Mutating a Nanobody Against a CopC Domain

The target is a CopC domain-containing protein from Brevundimonas.

Target sequence: MIRFMPIAVASALALSASPVLSHARLVSATPASGAVVSAPRTISLTFSERFAAPFSNVEVEDGRGRAIALTKTVSEDGKTLGGSFAAPLSAGTYRVTWAIAAADGHRMTGNYSFTVR

Starting nanobody, numbered sequentially and not by an antibody scheme: QVQLVESGGGLVQPGGSLRLSCVASGFTSDDYVSNWFRQAPGKEREFVAGVLWSPGNTYYADSVKGRFTVSRDDAKNTVYLQMNSLKPEDTGVYYCKRIDIFTFTRLWGQGTQVTVSS

Predicted complex (target, then binder):
Amino acid sequence: MIRFMPIAVASALALSASPVLSHARLVSATPASGAVVSAPRTISLTFSERFAAPFSNVEVEDGRGRAIALTKTVSEDGKTLGGSFAAPLSAGTYRVTWAIAAADGHRMTGNYSFTVR
Amino acid sequence: QVQLVESGGGLVQPGGSLRLSCVASGFTSDDYVSNWFRQAPGKEREFVAGVLWSPGNTYYADSVKGRFTVSRDDAKNTVYLQMNSLKPEDTGVYYCKRIDIFTFTRLWGQGTQVTVSS
Repeated sequence: MIRFMPIAVASALALSASPVLSHARLVSATPASGAVVSAPRTISLTFSERFAAPFSNVEVEDGRGRAIALTKTVSEDGKTLGGSFAAPLSAGTYRVTWAIAAADGHRMTGNYSFTVR
Repeated sequence: QVQLVESGGGLVQPGGSLRLSCVASGFTSDDYVSNWFRQAPGKEREFVAGVLWSPGNTYYADSVKGRFTVSRDDAKNTVYLQMNSLKPEDTGVYYCKRIDIFTFTRLWGQGTQVTVSS
């Protein structure tokens, strides 16, 4: 008696699981978003996870959209992107644009402002 | 090289709407932040609105929140500024600016005139 074996074609289902991606996010900044400060000489941005320094950056612009020169630094733990200005910032509104690359290659950007009196 | 060209400005009555476009020509990456600025006669240029690449969050000056919407169409290398409920104080030359987040190269457009008047 010949038996027919059922042919089960397994679809590629084990590889369909969505990866769980950790969103790098800005945890704190100095000056903070929306802060009013006097004559800051530095900026510091701390992120929720380590970032790849060569593919990460920060820019500060004045109210006219002109870039402010910044000597950039990265903390030893790889979570804080900072910098120093050549001179204390003059009065006005400043916009910070940041971009980081997480260890898994995902790139994130953010934007906020602070005011100097 | 890459150039930004604004269009869609014109004369419009108070309460009216306009949509500005900022088209990039030449090679560009999708990895950019785009900001709109405006300059009224006799005033300094000021920030209006912007859009991030990732996540695609938008942000606005307080004076335009709820009336203006910025968006981007990466397939067309275009950023839009939808301006609704226009007021005479929105009159000015509108400029787009782009920051490539990879190289941090900065580009400015030439500007487009928006006039809100009866």

All structures and effects on binding below are a model's predictions, plausible estimates that have not been measured.

Candidate 1. The starting design is the first reference, and F102M replaces its CDR3 residue Phe102, which rests against target Phe55. Given F102M, the variant is expected to roughly equal the reference in binding the target. The methionine lies against target Arg107 instead, apparently trading one modest contact for another. The reference is unchanged.

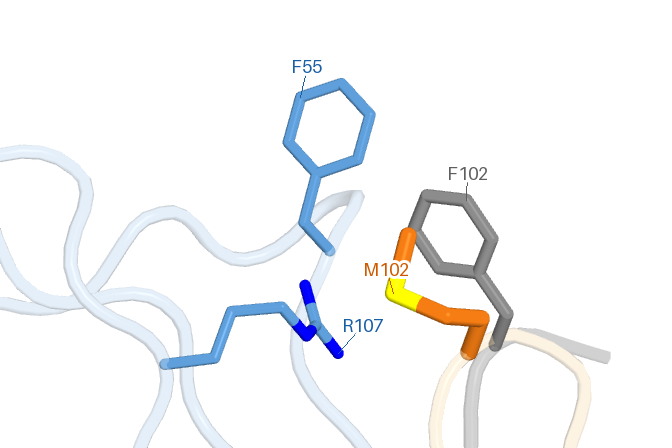
F102M near target Phe55 and Arg107, with the old side chain in gray, the new one in orange and target residues in blue. Dashes in these pictures mark polar contacts in a single prediction; the text goes by what most predictions agree on, which may be fewer bonds.

Candidate 2. I99K alters CDR3, where Ile99 only grazes target Glu61. After I99K, the binder is predicted to show a large gain in affinity over the reference. Lys99 forms salt bridges with target Glu59 and Glu61 and a hydrogen bond with Thr97. The likely reason is that a long, positively charged side chain can reach and complement an acidic patch to which isoleucine offers little. This candidate becomes the reference.

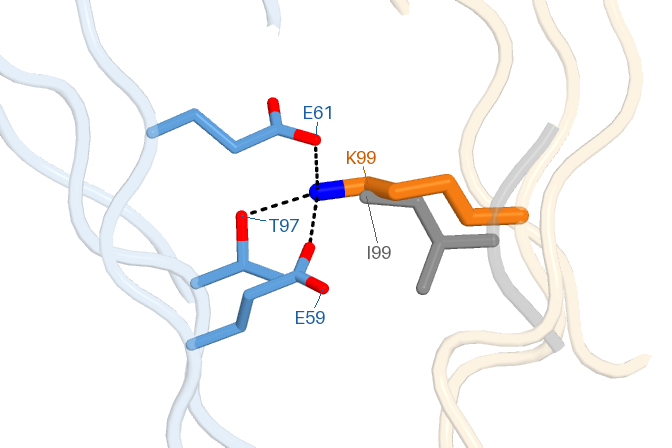
I99K beside target Glu59, Glu61 and Thr97.

Candidate 3. F102V shortens the binder's Phe102, which in the current reference contacts target Phe55, Ala99 and Arg107 and makes a backbone hydrogen bond to Asn57. The F102V mutation is predicted to leave affinity essentially intact. Valine keeps only the Arg107 contact, suggesting that the phenyl ring contributes little despite its neighbors. Phe102 stays.

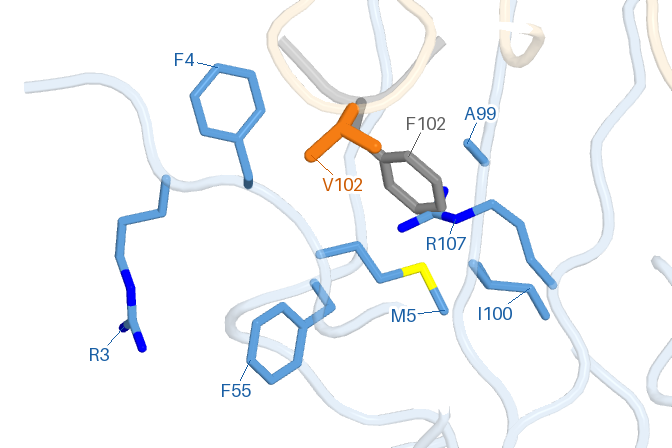
F102V with target Phe55, Ala99, Ile100 and Arg107 among the surrounding residues.

Candidate 4. F102L puts leucine in place of the same ring, between target Phe55, Ala99 and Arg107. In this binder, F102L does not appreciably alter modelled binding. Leucine merely brushes target Phe55, Asn57 and Arg107, so the site seems to accept nonpolar side chains of several shapes about equally. The reference stands.

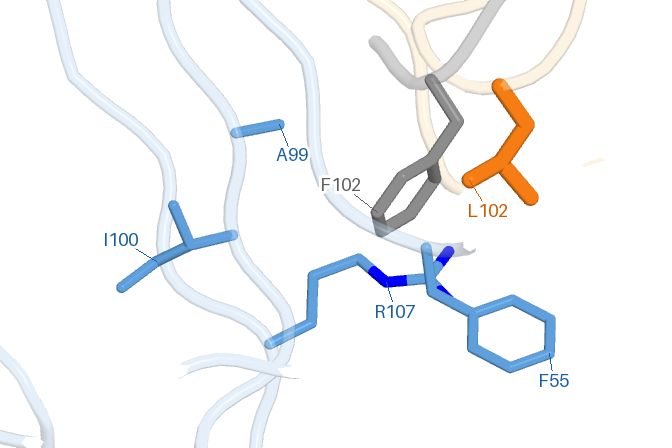
F102L amid target Phe55, Ala99, Ile100 and Arg107.

Candidate 5. V33Q changes CDR1, where Val33 makes only faint contact with target Thr97. Given V33Q, the variant is expected to surpass the reference in binding the target. Gln33 lies against Thr97 and hydrogen-bonds to it. Its extra length probably closes the gap, while its amide suits a polar partner. This candidate, carrying I99K and V33Q, is the new reference.

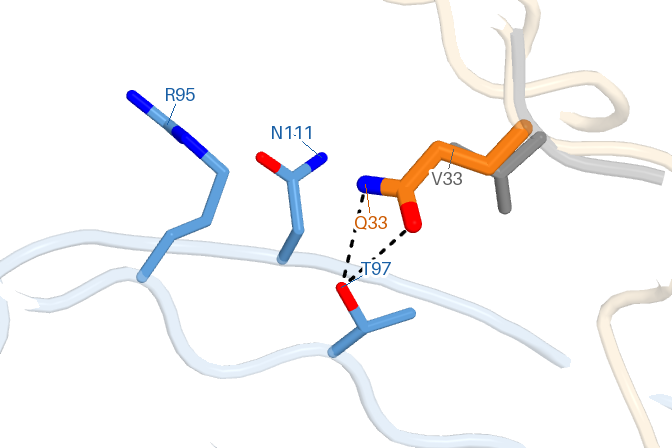
V33Q near target Arg95, Thr97 and Asn111.

Candidate 6. K99I restores the original isoleucine in CDR3, replacing the lysine that pairs with target Glu59 and Glu61. After K99I, the binder is predicted to show a severe loss in affinity relative to the reference. The model cannot place the nanobody reliably, so no new contacts can be described. The reversal supports the importance of the charge pairing, even with Gln33 present, and Lys99 is retained.

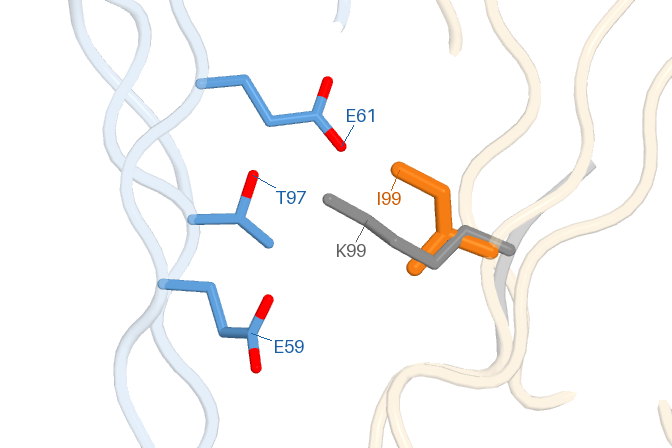
K99I with target Glu59, Glu61 and Thr97.

Candidate 7. F104L replaces Phe104 of CDR3, whose ring lies along the target strand at Asn57, Val58 and Glu59. The F104L mutation is expected to spare affinity for the target. Leucine contacts only Glu59, which suggests that a smaller nonpolar group is enough here. With no clear gain, the reference keeps Phe104.

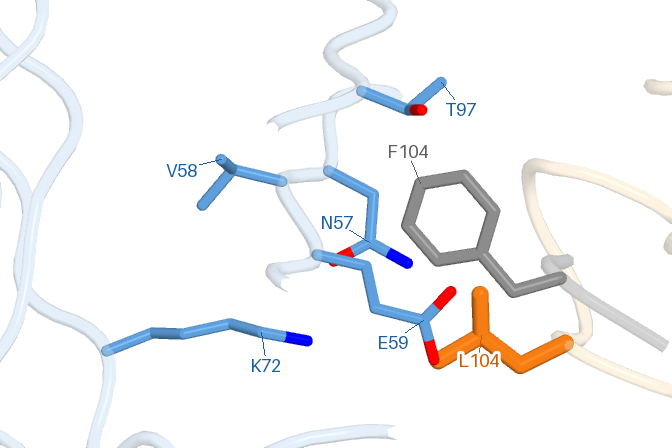
F104L beside target Asn57, Val58 and Glu59.

Candidate 8. Y59L substitutes Tyr59 of CDR2, which rests on target Arg95 and Asn111. In this binder, Y59L sharply reduces predicted binding. Leucine still touches those residues and also reaches target Tyr112, so the contacts alone do not explain the drop. A flat aromatic ring may fit against arginine and asparagine better than a branched aliphatic group does. The mutation is discarded.

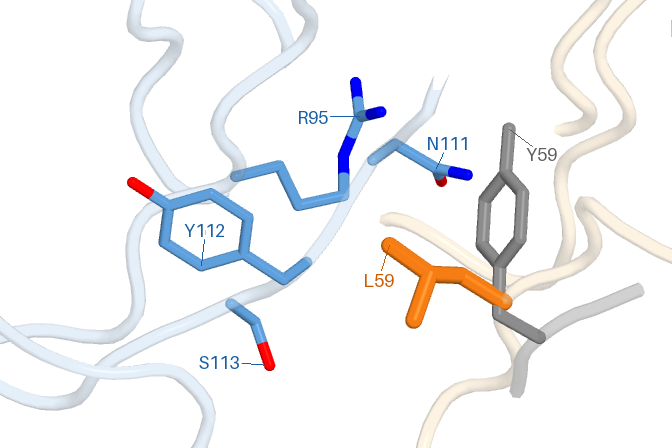
Y59L near target Arg95, Asn111 and Tyr112.

Candidate 9. Q33P replaces the CDR1 glutamine that lies against target Thr97 and hydrogen-bonds to it. Given Q33P, the variant is expected to fall far short of the reference in binding the target. Proline scarcely reaches Thr97. The binder's Ile101 also shifts, leaving target Thr109 for Thr97 and Trp98 and making a backbone hydrogen bond to Asn57. The lost bond at position 33 probably matters, and proline's rigid backbone may disturb the neighboring loops as well. Gln33 stays.

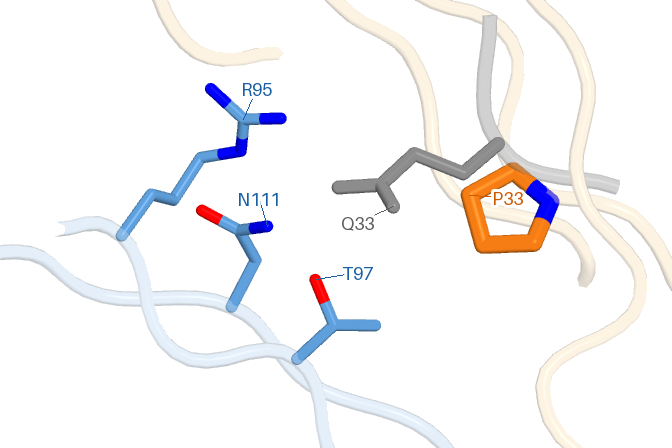
Q33P with target Arg95, Thr97 and Asn111.

Candidate 10. F102W enlarges the binder's Phe102, which here contacts target Ala99 and Arg107 and bonds through its backbone to Asn57. After F102W, the binder is predicted to show a gain in affinity over the reference. Trp102 lies across target Ala99, Ile100, Arg107 and Thr109, though the Asn57 bond is gone. The broad indole ring plausibly covers surface that phenylalanine and the aliphatic residues leave exposed. F102W joins I99K and V33Q in the reference.

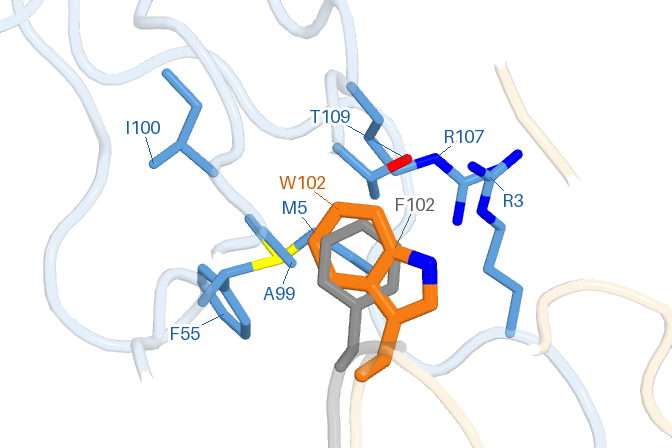
F102W among target Phe55, Ala99, Ile100, Arg107 and Thr109.

Candidate 11. R106K exchanges Arg106 of CDR3, a salt-bridge partner of target Glu59, for lysine. The R106K mutation is predicted to leave affinity about where it was. Lys106 keeps the bridge, and the binder's Lys99 picks up a hydrogen bond to target Thr97. The positive charge appears to matter more than the group that carries it. The reference keeps Arg106.

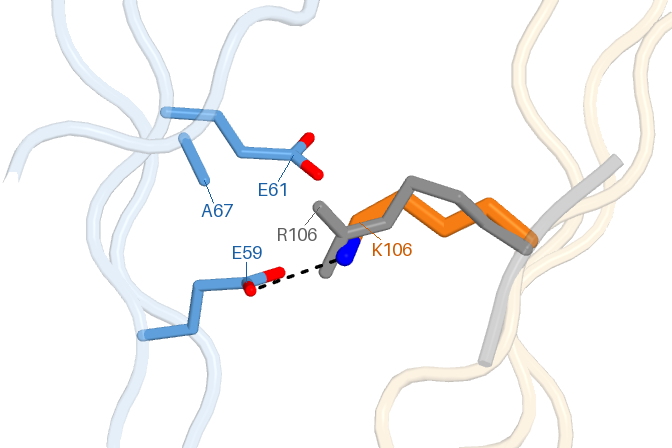
R106K near target Glu59, Glu61 and Ala67.

Candidate 12. D100F changes Asp100 of CDR3, which has no persistent contact with the target. In this binder, D100F reduces modelled binding. Phenylalanine finds no lasting partner either, so direct contacts offer no explanation. Aspartate may help shape the loop between the binder's Lys99 and Ile101, but that is conjecture. The mutation is not kept.

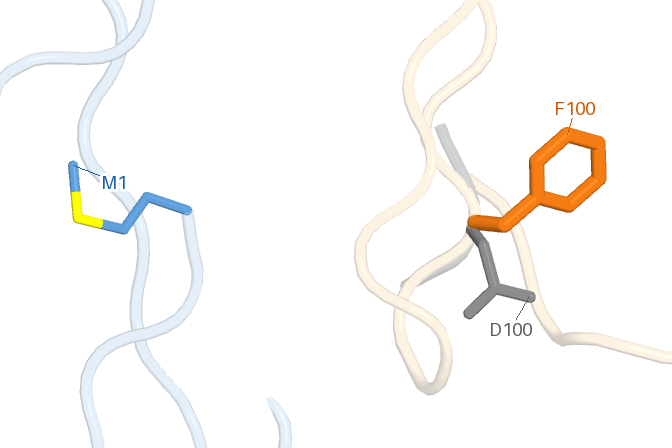
D100F with target Met1.

Candidate 13. R106I puts a branched nonpolar residue in place of the CDR3 arginine paired with target Glu59. Given R106I, the variant is expected to bind far more weakly than the reference. The model finds no dependable arrangement for the complex. Since lysine is tolerated here, removal of the positive charge is the likeliest cause. Arg106 remains.

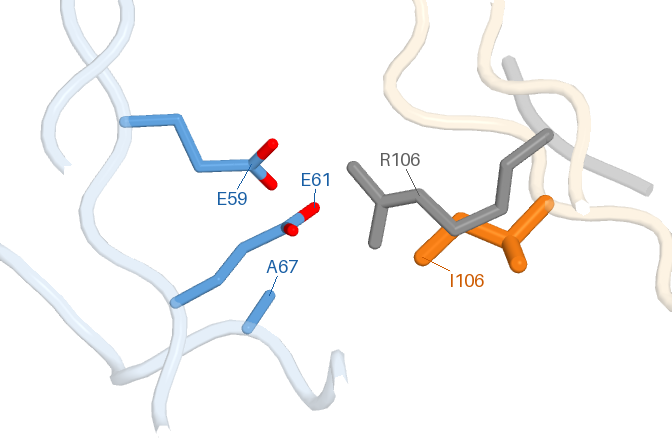
R106I with target Glu59, Glu61 and Ala67.

Candidate 14. Y59I replaces the CDR2 tyrosine lying against target Arg95 and Asn111. After Y59I, the binder is predicted to show a large loss in affinity relative to the reference. Isoleucine touches target Asn111 and Tyr112 but not Arg95. The binder's Phe37 now meets Arg95 and its Leu52 meets Asn111, without making up the difference. Together with Y59L, this suggests that hydrophobic bulk cannot stand in for tyrosine's ring or hydroxyl. Tyr59 is retained.

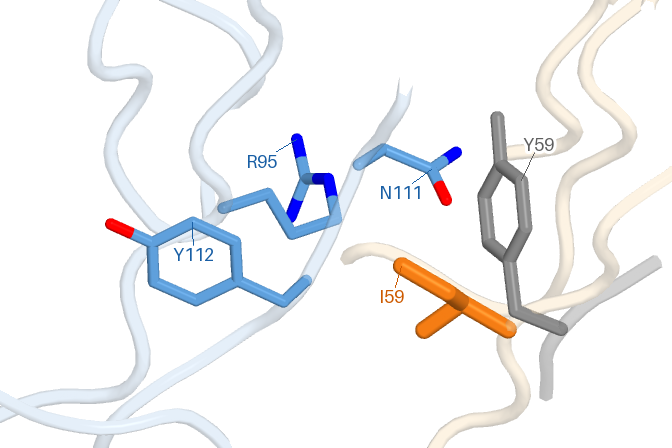
Y59I near target Arg95, Asn111 and Tyr112.

Candidate 15. D30N neutralizes Asp30 of CDR1, which makes no steady contact with the target. The D30N mutation is predicted to compromise affinity severely. Asparagine likewise stays clear of the target, while the backbone hydrogen bond from the binder's Ser54 to target Thr109 disappears. An indirect effect on loop position or overall charge is possible, but the contacts do not show why so small a change costs so much. Asp30 stays.

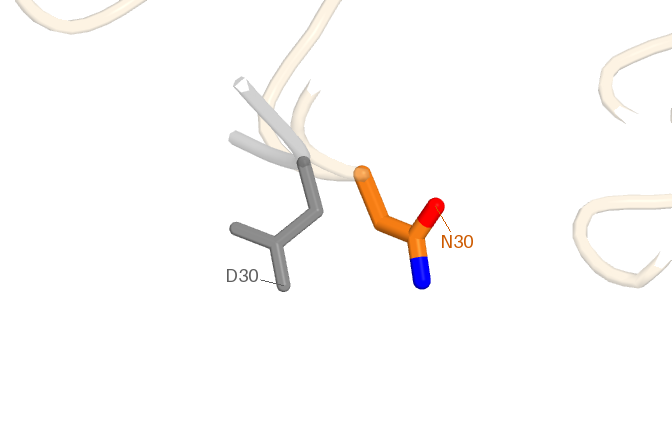
D30N, with no target residue close enough to be drawn.

Candidate 16. R106D reverses the charge of the CDR3 residue that bridges to target Glu59. In this binder, R106D greatly reduces predicted binding. Asp106 sits close to target Glu59 and Glu61, where like charges presumably repel. The binder's Asp31 gains a salt bridge with target Arg107, but its Ser54 and Trp102 both lose contact with Thr109. The result agrees with a need for positive charge at position 106, and the reference is unchanged.

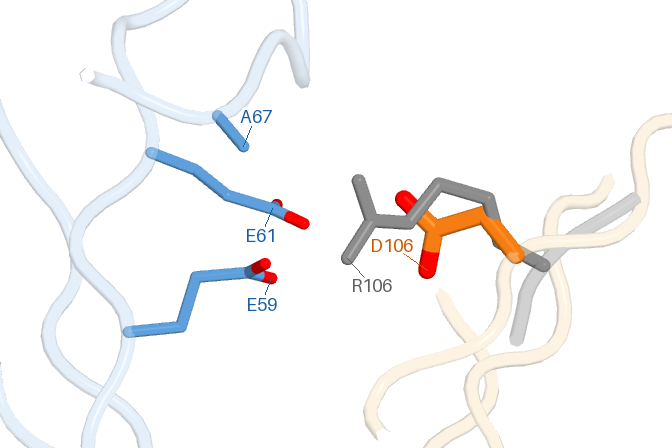
R106D beside target Glu59, Glu61 and Ala67.

Candidate 17. F104Y adds a hydroxyl to the CDR3 ring lying along target Asn57, Val58 and Glu59. Given F104Y, the variant is expected to fall far below the reference in binding the target. Tyr104 hydrogen-bonds to Asn57 and still touches Glu59, but leaves Val58. The binder's Ser54 and Trp102 lose target Thr109, which its Trp53 now meets, while its Asp31 pairs with target Arg107 and its Lys99 presses against Glu59. Because leucine also gives up Val58 without penalty, the likelier cause is that accommodating the hydroxyl shifts the wider interface. The mutation is dropped.

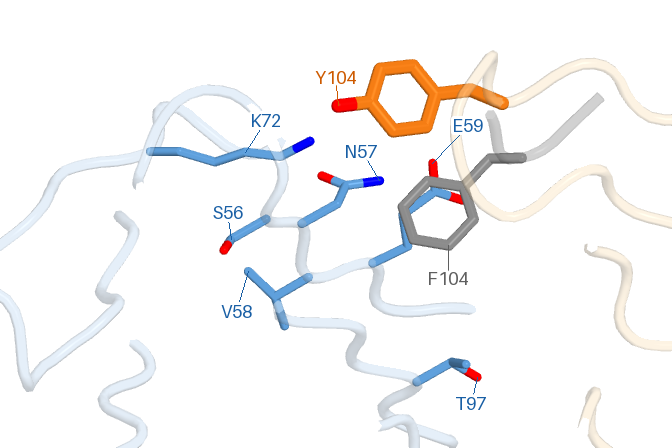
F104Y near target Asn57, Val58 and Glu59.

Candidate 18. W102Y replaces the binder's tryptophan spanning target Ala99, Ile100, Arg107 and Thr109. After W102Y, the binder is predicted to show a loss in affinity relative to the reference. Tyrosine retains only Arg107. The binder's Trp53 meets target Thr109, and its Ser54 loses the hydrogen bond there. The indole's breadth, more than aromatic character alone, seems to be the advantage, and Trp102 is kept.

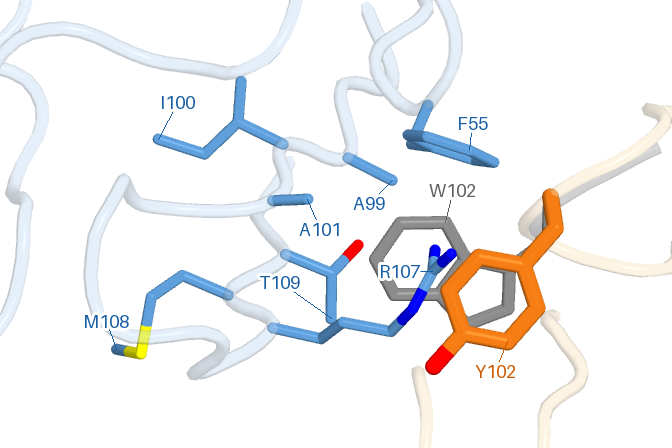
W102Y among target Ala99, Ile100, Arg107 and Thr109.

The best design overall is candidate 10, which carries V33Q, I99K and F102W. It is predicted to bind far better than the starting nanobody, and its interface is modelled with confidence.

Final sequence: QVQLVESGGGLVQPGGSLRLSCVASGFTSDDYQSNWFRQAPGKEREFVAGVLWSPGNTYYADSVKGRFTVSRDDAKNTVYLQMNSLKPEDTGVYYCKRKDIWTFTRLWGQGTQVTVSS

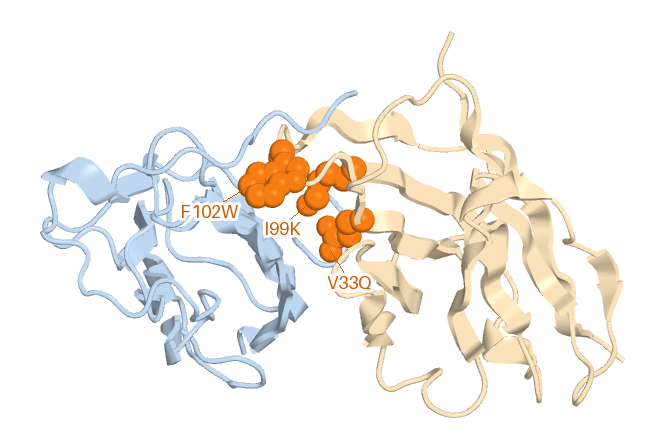
The whole final complex, with the target in pale blue, the binder in pale orange and the side chains that differ from the start as orange spheres.

Against this target, the predictions favor above all positive charge facing its Glu59 and Glu61. The binder supplies this with lysine at position 99 and arginine or lysine at 106, alongside the untested Lys97, which pairs with target Glu61. Around this center they favor glutamine at binder position 33 to hydrogen-bond with target Thr97, tryptophan at 102 to cover target Ala99, Ile100, Arg107 and Thr109, tyrosine at 59 against target Arg95 and Asn111, and a nonpolar phenylalanine or leucine at 104 beside target Glu59.

Other contacts belong to the modelled interface but are never mutated. The binder's framework residues Phe37, Glu44, Arg45, Phe47 and Trp108 hold the target loop from Gly63 to Gly65, and its Leu52, Ser54 and Ile101 meet target Thr109. Several weaker candidates lose the Ser54 hydrogen bond, though none isolates its contribution.

The predictions disfavor isoleucine at binder position 99 or 106, a negative charge at 106, proline at 33, leucine or isoleucine at 59, and an added hydroxyl at 104. They also favor keeping the binder's Asp30 and Asp100, whose replacements lower predicted binding even though neither has a steady contact with the target.